The target is a YgaB family protein from Ectobacillus.

Target sequence: MNEFDRLVEAQLKTMDQLLDLQTTLERYQIAFRTGEDVAEKILDTKQQLQGIQELFEIQTKQIIESFERDQAVHT

Starting nanobody, numbered sequentially along the chain: DVQLVESGGGLVQPGGSLRLSCAYSGSLSSYARMDWYRQAPGKERELVAGILRLPGSNADSTNYADSVKGRFTISRDSAKNTVYLQMNSLKPEDTAVYYCNALDLLSGSPDNYWGQGTQVTVSS

Here is the predicted structure of the unmutated complex.
């Protein structure tokens, strides 16, 4: 498996987690509006979501750089 | 359960150096984002430096607060489960409690962990 494929596979795992965190945040926000004591969980989930979004952006740059490197070699 | 333990704080003169250590449990993913925060009395906790091992490569991504760029260096030794903050050219305004933070994003059970803090005092 080459560098590009490894980077894409890693980002797919990041994307799965990003989607899970978005779903978790939405559920906590609904629970908060119905009076449940989840304010700390919301803040924690938002920090996790911010972290995973930053990772996703870094991985996107890695993938683009890997693709450009491969294209230069095969041109 | 993940545990973070900071050490290496102390009293140092302006211009001096300290190295902080954050030892973490082995159950923390090697891809966890590791950050150093600091909090001075009466101020809000602020990010100082962060390090993230990039999945799919052997590279780390690092970032620093503008106030510490060029003076502080974050690093990690995965074999020892330890993150370091090398602090050089210390100033009185660097005086604070320094906290280690781990954000374990890719473990299947993402979580956010904090250490107890270590005091750094820069004073004549």
């Amino acid at each position: 498996m080459n560098e590009f494929d490894r980077l894409v596979e890693a980002q797919l795992k990041t994307m799965d987690q990003l989607l899970d965190l978005q779903t978790t945040l939405e559920r906590y926000q609904i629970a908060f509006r119905t009076g449940e004591d989840v304010a700390e969980k919301i803040l924690d989930t938002k920090q996790q979501l911010q972290g995973i979004q930053e990772l996703f952006e870094i991985q996107t740059k890695q993938i683009i750089e890997s693709f450009e490197r491969d294209q230069a070699v095969h041109t | 359960d993940v545990q973070l333990v900071e050490s290496g704080g102390g009293l140092v003169q302006p211009g001096g150096s300290l190295r902080l250590s954050c030892a973490y449990s082995g159950s923390l993913s090697s891809y966890a984002r590791m950050d150093w925060y600091r909090q001075a009395p009466g101020k809000e906790r602020e990010l100082v430096a962060g390090i993230l091992r990039l999945p799919g490569s052997n590279a780390d991504s690092t970032n620093y607060a503008d106030s510490v760029k060029g003076r502080f260096t974050i690093s990690r030794d995965s074999a020892k489960n330890t993150v370091y903050l090398q602090m050089n050219s210390l100033k009185p305004e660097d005086t604070a409690v320094y906290y280690c933070n781990a954000l374990d994003l890719l473990s299947g059970s993402p979580d956010n962990y904090w250490g107890q803090g270590t005091q750094v005092t820069v004073s004549s």

The structures and binding outcomes described here are all computed predictions, with no measured affinities behind them.

What does L106W+P110A do in the binder's CDR3? Predicted binding is much stronger, and this variant becomes the running best. Leu106 lay against the target's Gln17 and Leu55; Trp106 keeps both and also reaches Lys13, Thr14 and Ile52. Its broad ring plausibly covers more of this partly nonpolar helical surface. Ala110 trades proline's backbone hydrogen bond to target Gln48 for packing against Asp44 and Gln48. Nearby, the binder's Asp104 and Ser107 gain backbone hydrogen bonds to Gln48, and its Asn112 settles against Asp44. The two changes arrive together, so neither can take the credit alone.

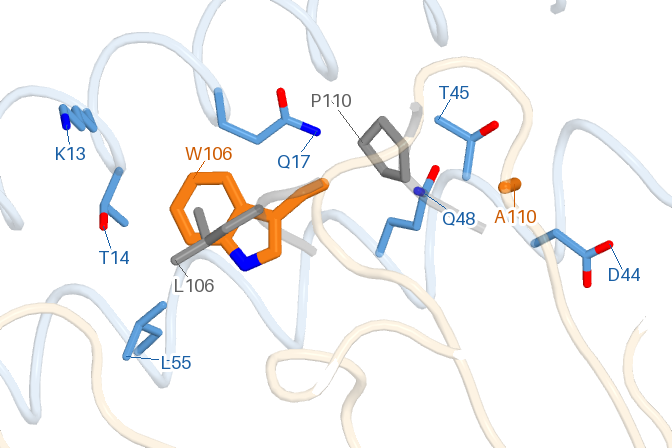
L106W+P110A, with old side chains in gray, new ones in orange and target residues, including Lys13, Gln17, Gln48 and Leu55, in blue. Each close-up shows one of several predicted models, with close polar atoms joined by dashes; only those that persist from model to model count as bonds in the text.

How does G56I fare in CDR2? It comes out far behind in the prediction. The binder's Gly56 only grazes the target's Arg6, Leu7 and Ala10, and with isoleucine there is no reliable placement of the nanobody. A bulky, branched side chain may need more room than this spot offers.

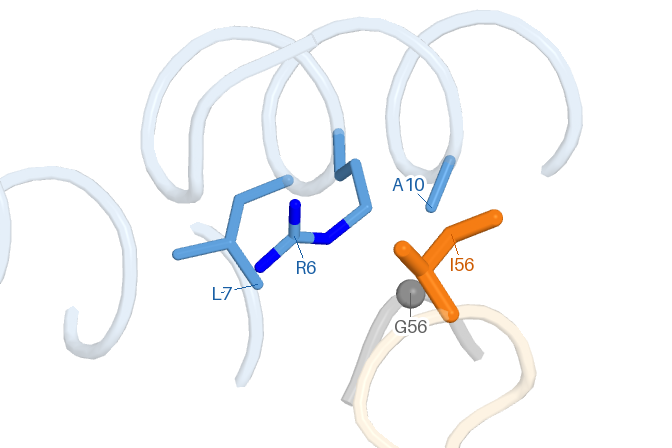
G56I laid onto the earlier pose, beside target Arg6, Leu7 and Ala10.

What about P55W, one residue earlier in the loop? Predicted affinity decreases sharply. The binder's Pro55 rests on the target's Leu55, whereas the tryptophan variant has no dependable binding mode. Tryptophan can pack against leucine, but it is much larger than proline and lacks the backbone constraint that may shape this loop.

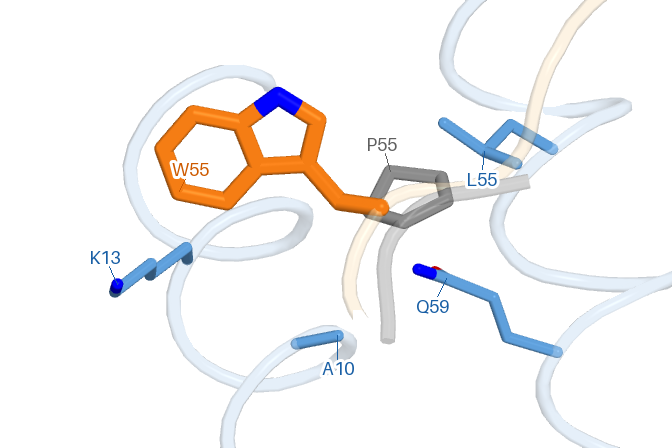
P55W on the earlier pose, with target Ala10, Lys13, Leu55 and Gln59.

Where does P55A+L105G land? It ranks much worse in predicted binding. Besides the Pro55 contact, the running best has binder Leu105 packed against target Gly51 and Ile52, with a backbone hydrogen bond to Gln17. The variant cannot be placed with confidence. Both changes remove nonpolar surface and loosen a loop, so either could be responsible.

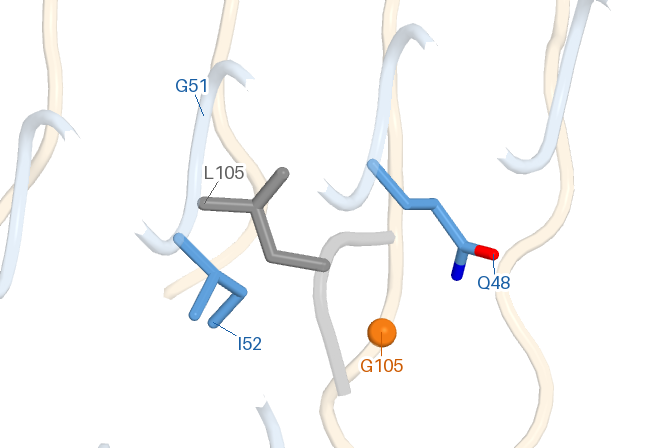
L105G on the earlier pose, facing target Gln48, Gly51 and Ile52.

What follows from L52F+A110D? The pair is predicted to weaken binding greatly, leaving the arrangement of the complex uncertain. In the running best, Leu52 of CDR2 touches target Leu55, and Ala110 sits against target Asp44 and Gln48. Phenylalanine might crowd the first site and aspartate might be repelled by Asp44 at the second, but their effects cannot be separated.

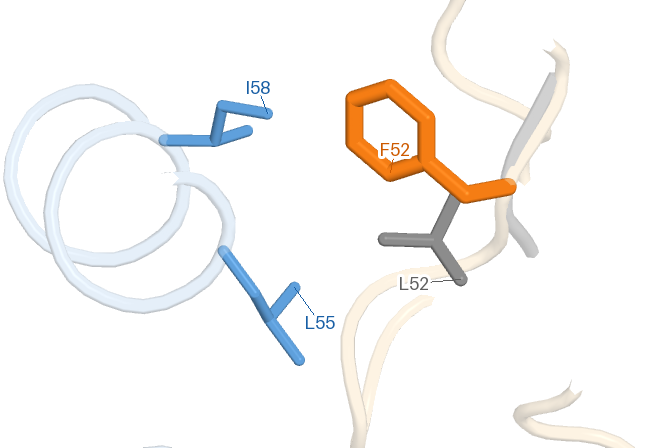
L52F on the earlier pose, near target Leu55 and Ile58.

How does W106G+A110G compare with the running best? Predicted binding is far weaker. The binder gives up the ring that spans target Lys13, Thr14, Gln17, Ile52 and Leu55, along with the methyl group beside Asp44 and Gln48, and no credible pose emerges. Lost packing and a more flexible CDR3 are both plausible causes, with each change's share unknown.

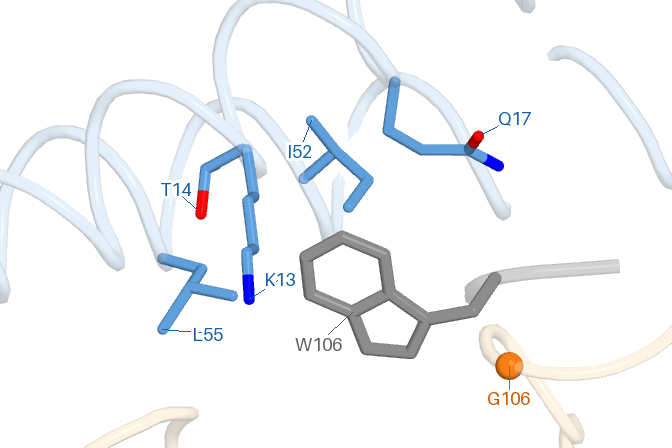
W106G on the earlier pose, with target Lys13, Thr14, Gln17, Ile52 and Leu55.

What is the effect of S107K in CDR3? This variant falls well behind in the prediction. The binder's Ser107 makes a backbone hydrogen bond to target Gln48, and the lysine version finds no convincing fit. Lysine could in principle make the same bond, so the contact alone does not explain the loss; serine may suit the local shape of the loop.

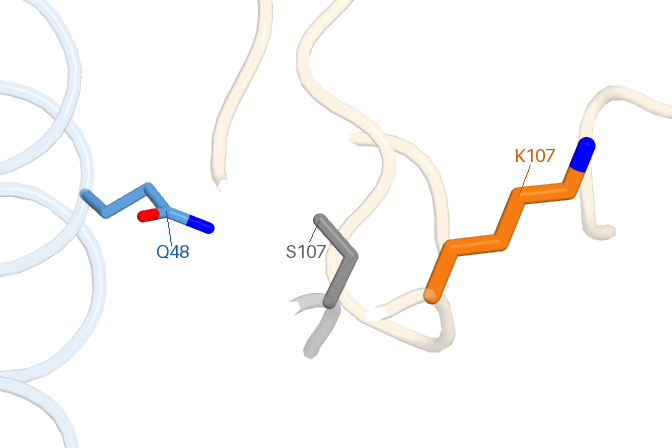
S107K on the earlier pose, next to target Gln48.

And P55E+S57T, both in CDR2? Predicted affinity drops steeply, and the binder's placement becomes unreliable. Its Pro55 had packed against target Leu55, while Ser57 had hydrogen bonded to Gln62. Glutamate brings a charge to a nonpolar contact, and threonine keeps the hydroxyl but adds a branch. Either might unsettle the loop.

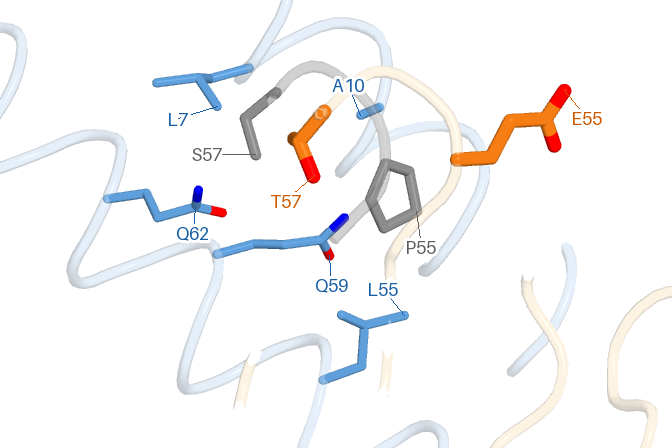
P55E+S57T on the earlier pose, with target Leu55, Gln59 and Gln62 among the residues drawn.

What happens with D104Y in CDR3? The change is predicted to weaken binding by a wide margin. The binder's Asp104 bonds to target Gln48 through its backbone, and the tyrosine variant has no trustworthy pose. No side-chain contact accounts for this. Aspartate may help hold the loop in shape, a job that a large aromatic ring might not do.

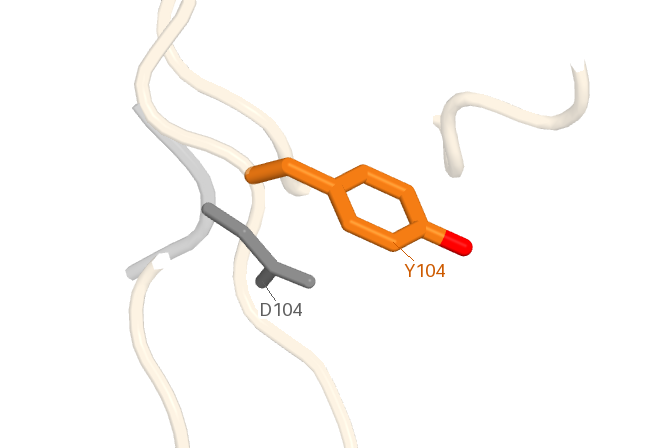
D104Y on the earlier pose, with no target residue close enough to be drawn.

How does the CDR3 pair L105K+S107R rank? It ranks far worse for predicted binding, without a well-supported complex. Lysine puts a charge where binder Leu105 met target Gly51 and Ile52, a patch that probably prefers a nonpolar partner. Arginine replaces the serine whose backbone bonded to Gln48. Since S107K alone was costly, the loss cannot be pinned on position 105.

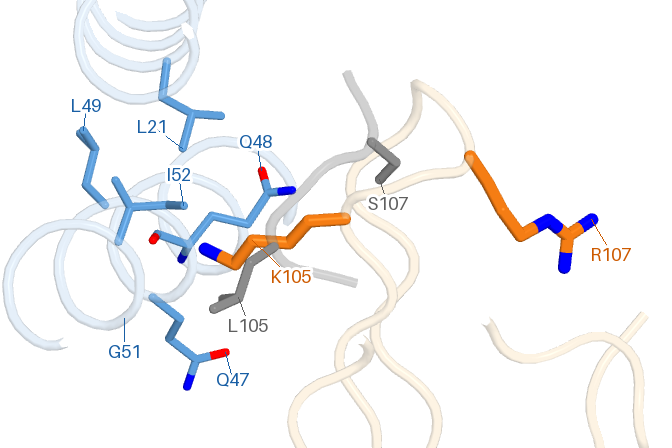
L105K+S107R on the earlier pose, with target residues including Gln48, Gly51 and Ile52.

What does A110N+N112Y bring to the far end of CDR3? Predicted binding weakens greatly. The binder's Ala110 fits against target Asp44 and Gln48, while its Asn112 hydrogen bonds to Asp44 and Gln47 and also packs against Asp44. With both enlarged, the docking is uncertain. This polar patch may favor compact residues, and tyrosine would struggle to reproduce the bonding geometry of an amide, though neither change is tested alone.

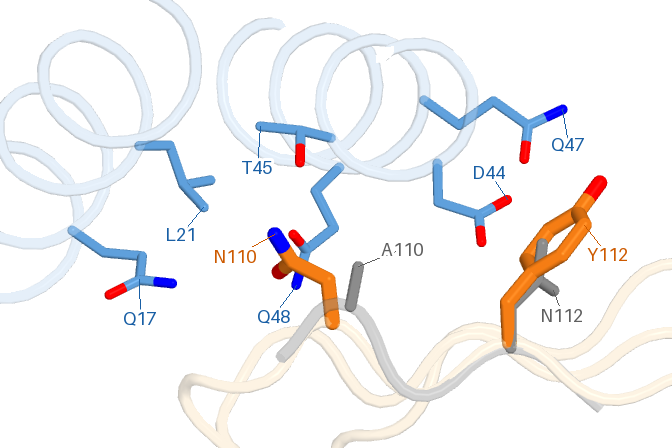
A110N+N112Y on the earlier pose, around target Asp44, Gln47 and Gln48.

How about G108R, in the middle of CDR3? It comes out a long way behind in the prediction. The binder's Gly108 just brushes target Thr24, and arginine yields no reliable pose. So faint a contact explains little. The loop may need glycine's backbone freedom, or the new positive charge may sit poorly near the target's Arg27.

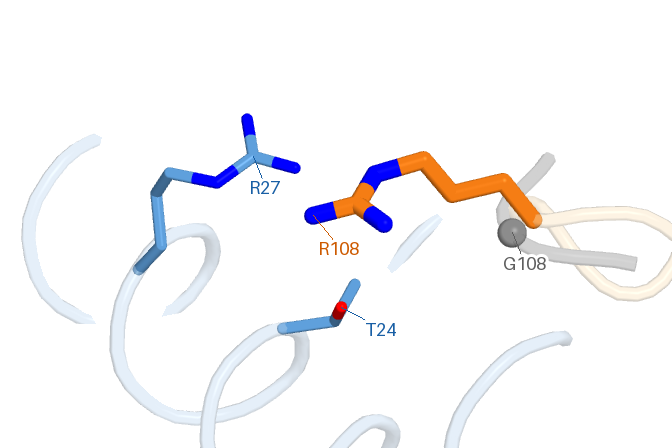
G108R on the earlier pose, near target Thr24 and Arg27.

What does S107Q do? Predicted affinity decreases heavily. The backbone bond from binder Ser107 to target Gln48 gives way to a complex that cannot be modelled with confidence. Glutamine is neutral, so positive charge is unlikely to be the whole problem with S107K. Something about serine's size or its short hydroxyl-bearing side chain may matter.

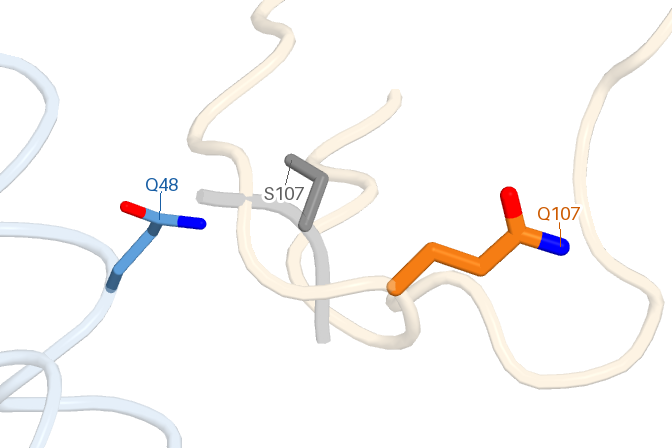
S107Q on the earlier pose, beside target Gln48.

Where does S107G+N112R stand? Its predicted binding is much weaker, and the nanobody adopts a different pose. Gly107 has no consistent target contact. Arg112 forms a salt bridge with Asp5, near the start of the target chain, in place of asparagine's hydrogen bonds to Asp44 and Gln47. That bridge apparently does not make up for the original interface, and either change could have prompted the move.

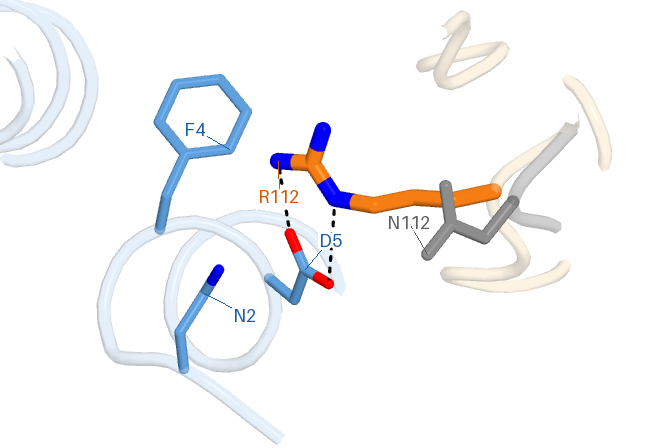
N112R with target Asn2, Phe4 and Asp5, the old binder laid onto the new pose.

What is the result of G56A in CDR2? Predicted binding is stronger, and the change is carried forward into the running best alongside L106W+P110A. Where glycine only skimmed the target's Arg6, Leu7 and Ala10, Ala56 packs against Arg6. Elsewhere, the binder's Asn101 gains a hydrogen bond to target Gln47. Taken with G56I, this suggests room for a methyl group but not for a bulky branch; alanine may also steady the loop.

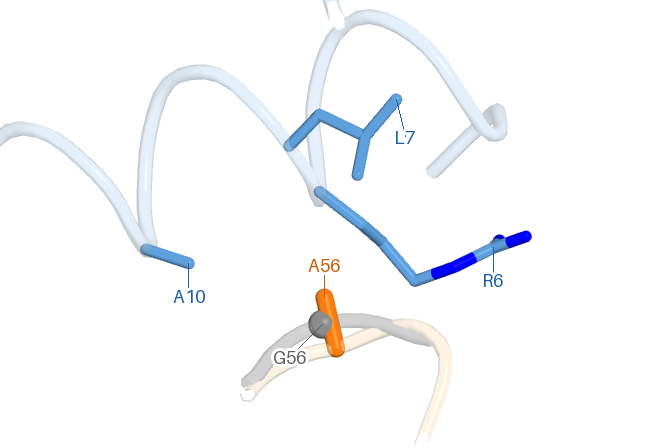
G56A beside target Arg6, Leu7 and Ala10.

How does L54Y+S107L fare against the updated running best? It ranks much worse in the prediction and has no secure placement. The binder's Leu54, in CDR2, had packed against target Ile58, and its Ser107 had made the backbone bond to Gln48. Tyrosine may fit poorly beside Ile58, but other replacements of Ser107 were costly on their own, so the cause remains open.

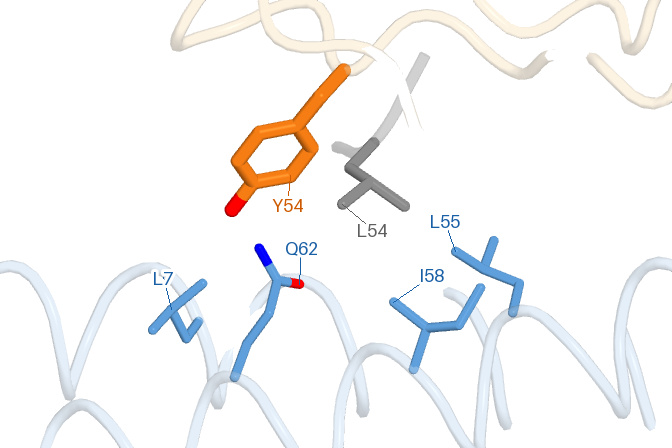
L54Y on the earlier pose, with target Leu7, Leu55, Ile58 and Gln62.

What does L54Q do by itself? It is predicted to weaken binding severely. The nonpolar contact between binder Leu54 and target Ile58 is replaced by no dependable pose at all. Glutamine is close to leucine in size but ends in a polar amide, which suggests that this spot favors an aliphatic side chain.

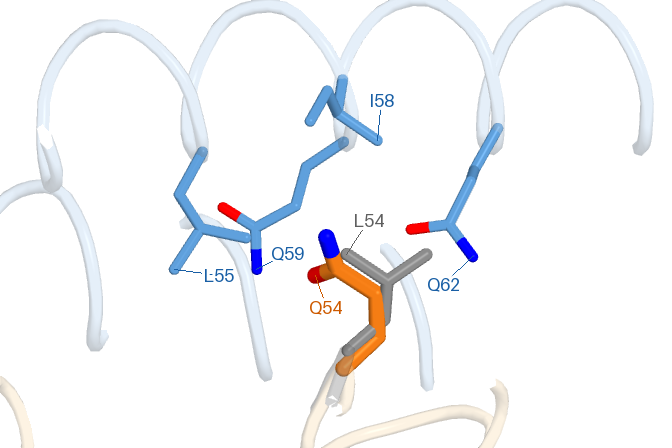
L54Q on the earlier pose, with target Leu55, Ile58, Gln59 and Gln62.

The best design overall carries G56A+L106W+P110A. Its predicted binding is much stronger than that of the starting nanobody, although confidence in the modelled interface is only moderate.

Final sequence: DVQLVESGGGLVQPGGSLRLSCAYSGSLSSYARMDWYRQAPGKERELVAGILRLPASNADSTNYADSVKGRFTISRDSAKNTVYLQMNSLKPEDTAVYYCNALDLWSGSADNYWGQGTQVTVSS

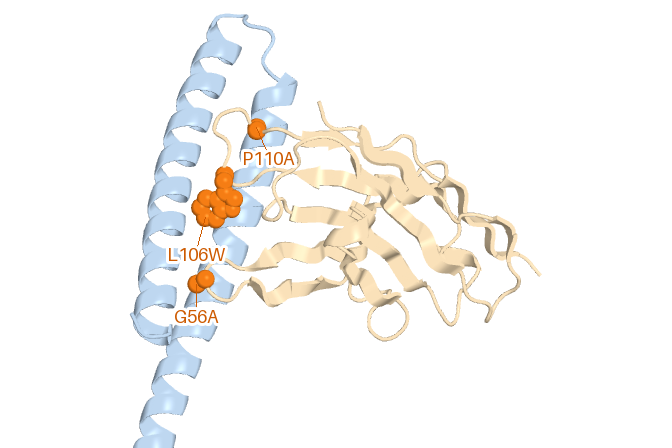
The whole final complex, with the target in pale blue, the binder in pale orange and the side chains that differ from the start as orange spheres.

On this helical target, the predictions favor nonpolar packing bordered by polar contacts. In the binder's CDR3, that means a broad aromatic ring at 106 across target Lys13, Thr14, Gln17, Ile52 and Leu55, with Leu105 against Gln48, Gly51 and Ile52. Target Gln48 also takes backbone hydrogen bonds from binder Asp104 and Ser107 and packs against Leu103 and Ala110. The binder's compact amides, Asn101 and Asn112, bond to target Gln47, with Asn112 also reaching Asp44.

In CDR2, the favored binder has Leu52 and Pro55 on target Leu55, an aliphatic Leu54 on Ile58, a small Ala56 against Arg6, and Ser57 bonded to Gln62. Arg33 in CDR1 adds a salt bridge to target Glu54, though it is never varied. Evidence for binder positions 52, 57, 105, 106, 110 and 112 comes only from paired changes, so their individual needs are less certain.

The predictions argue against bulk at binder positions 55 and 56, a polar amide at 54, and stripping CDR3 of its packing side chains. They also favor keeping Asp104, Ser107 and Gly108, where longer or larger replacements fare much worse even though the original side chains make little contact with the target.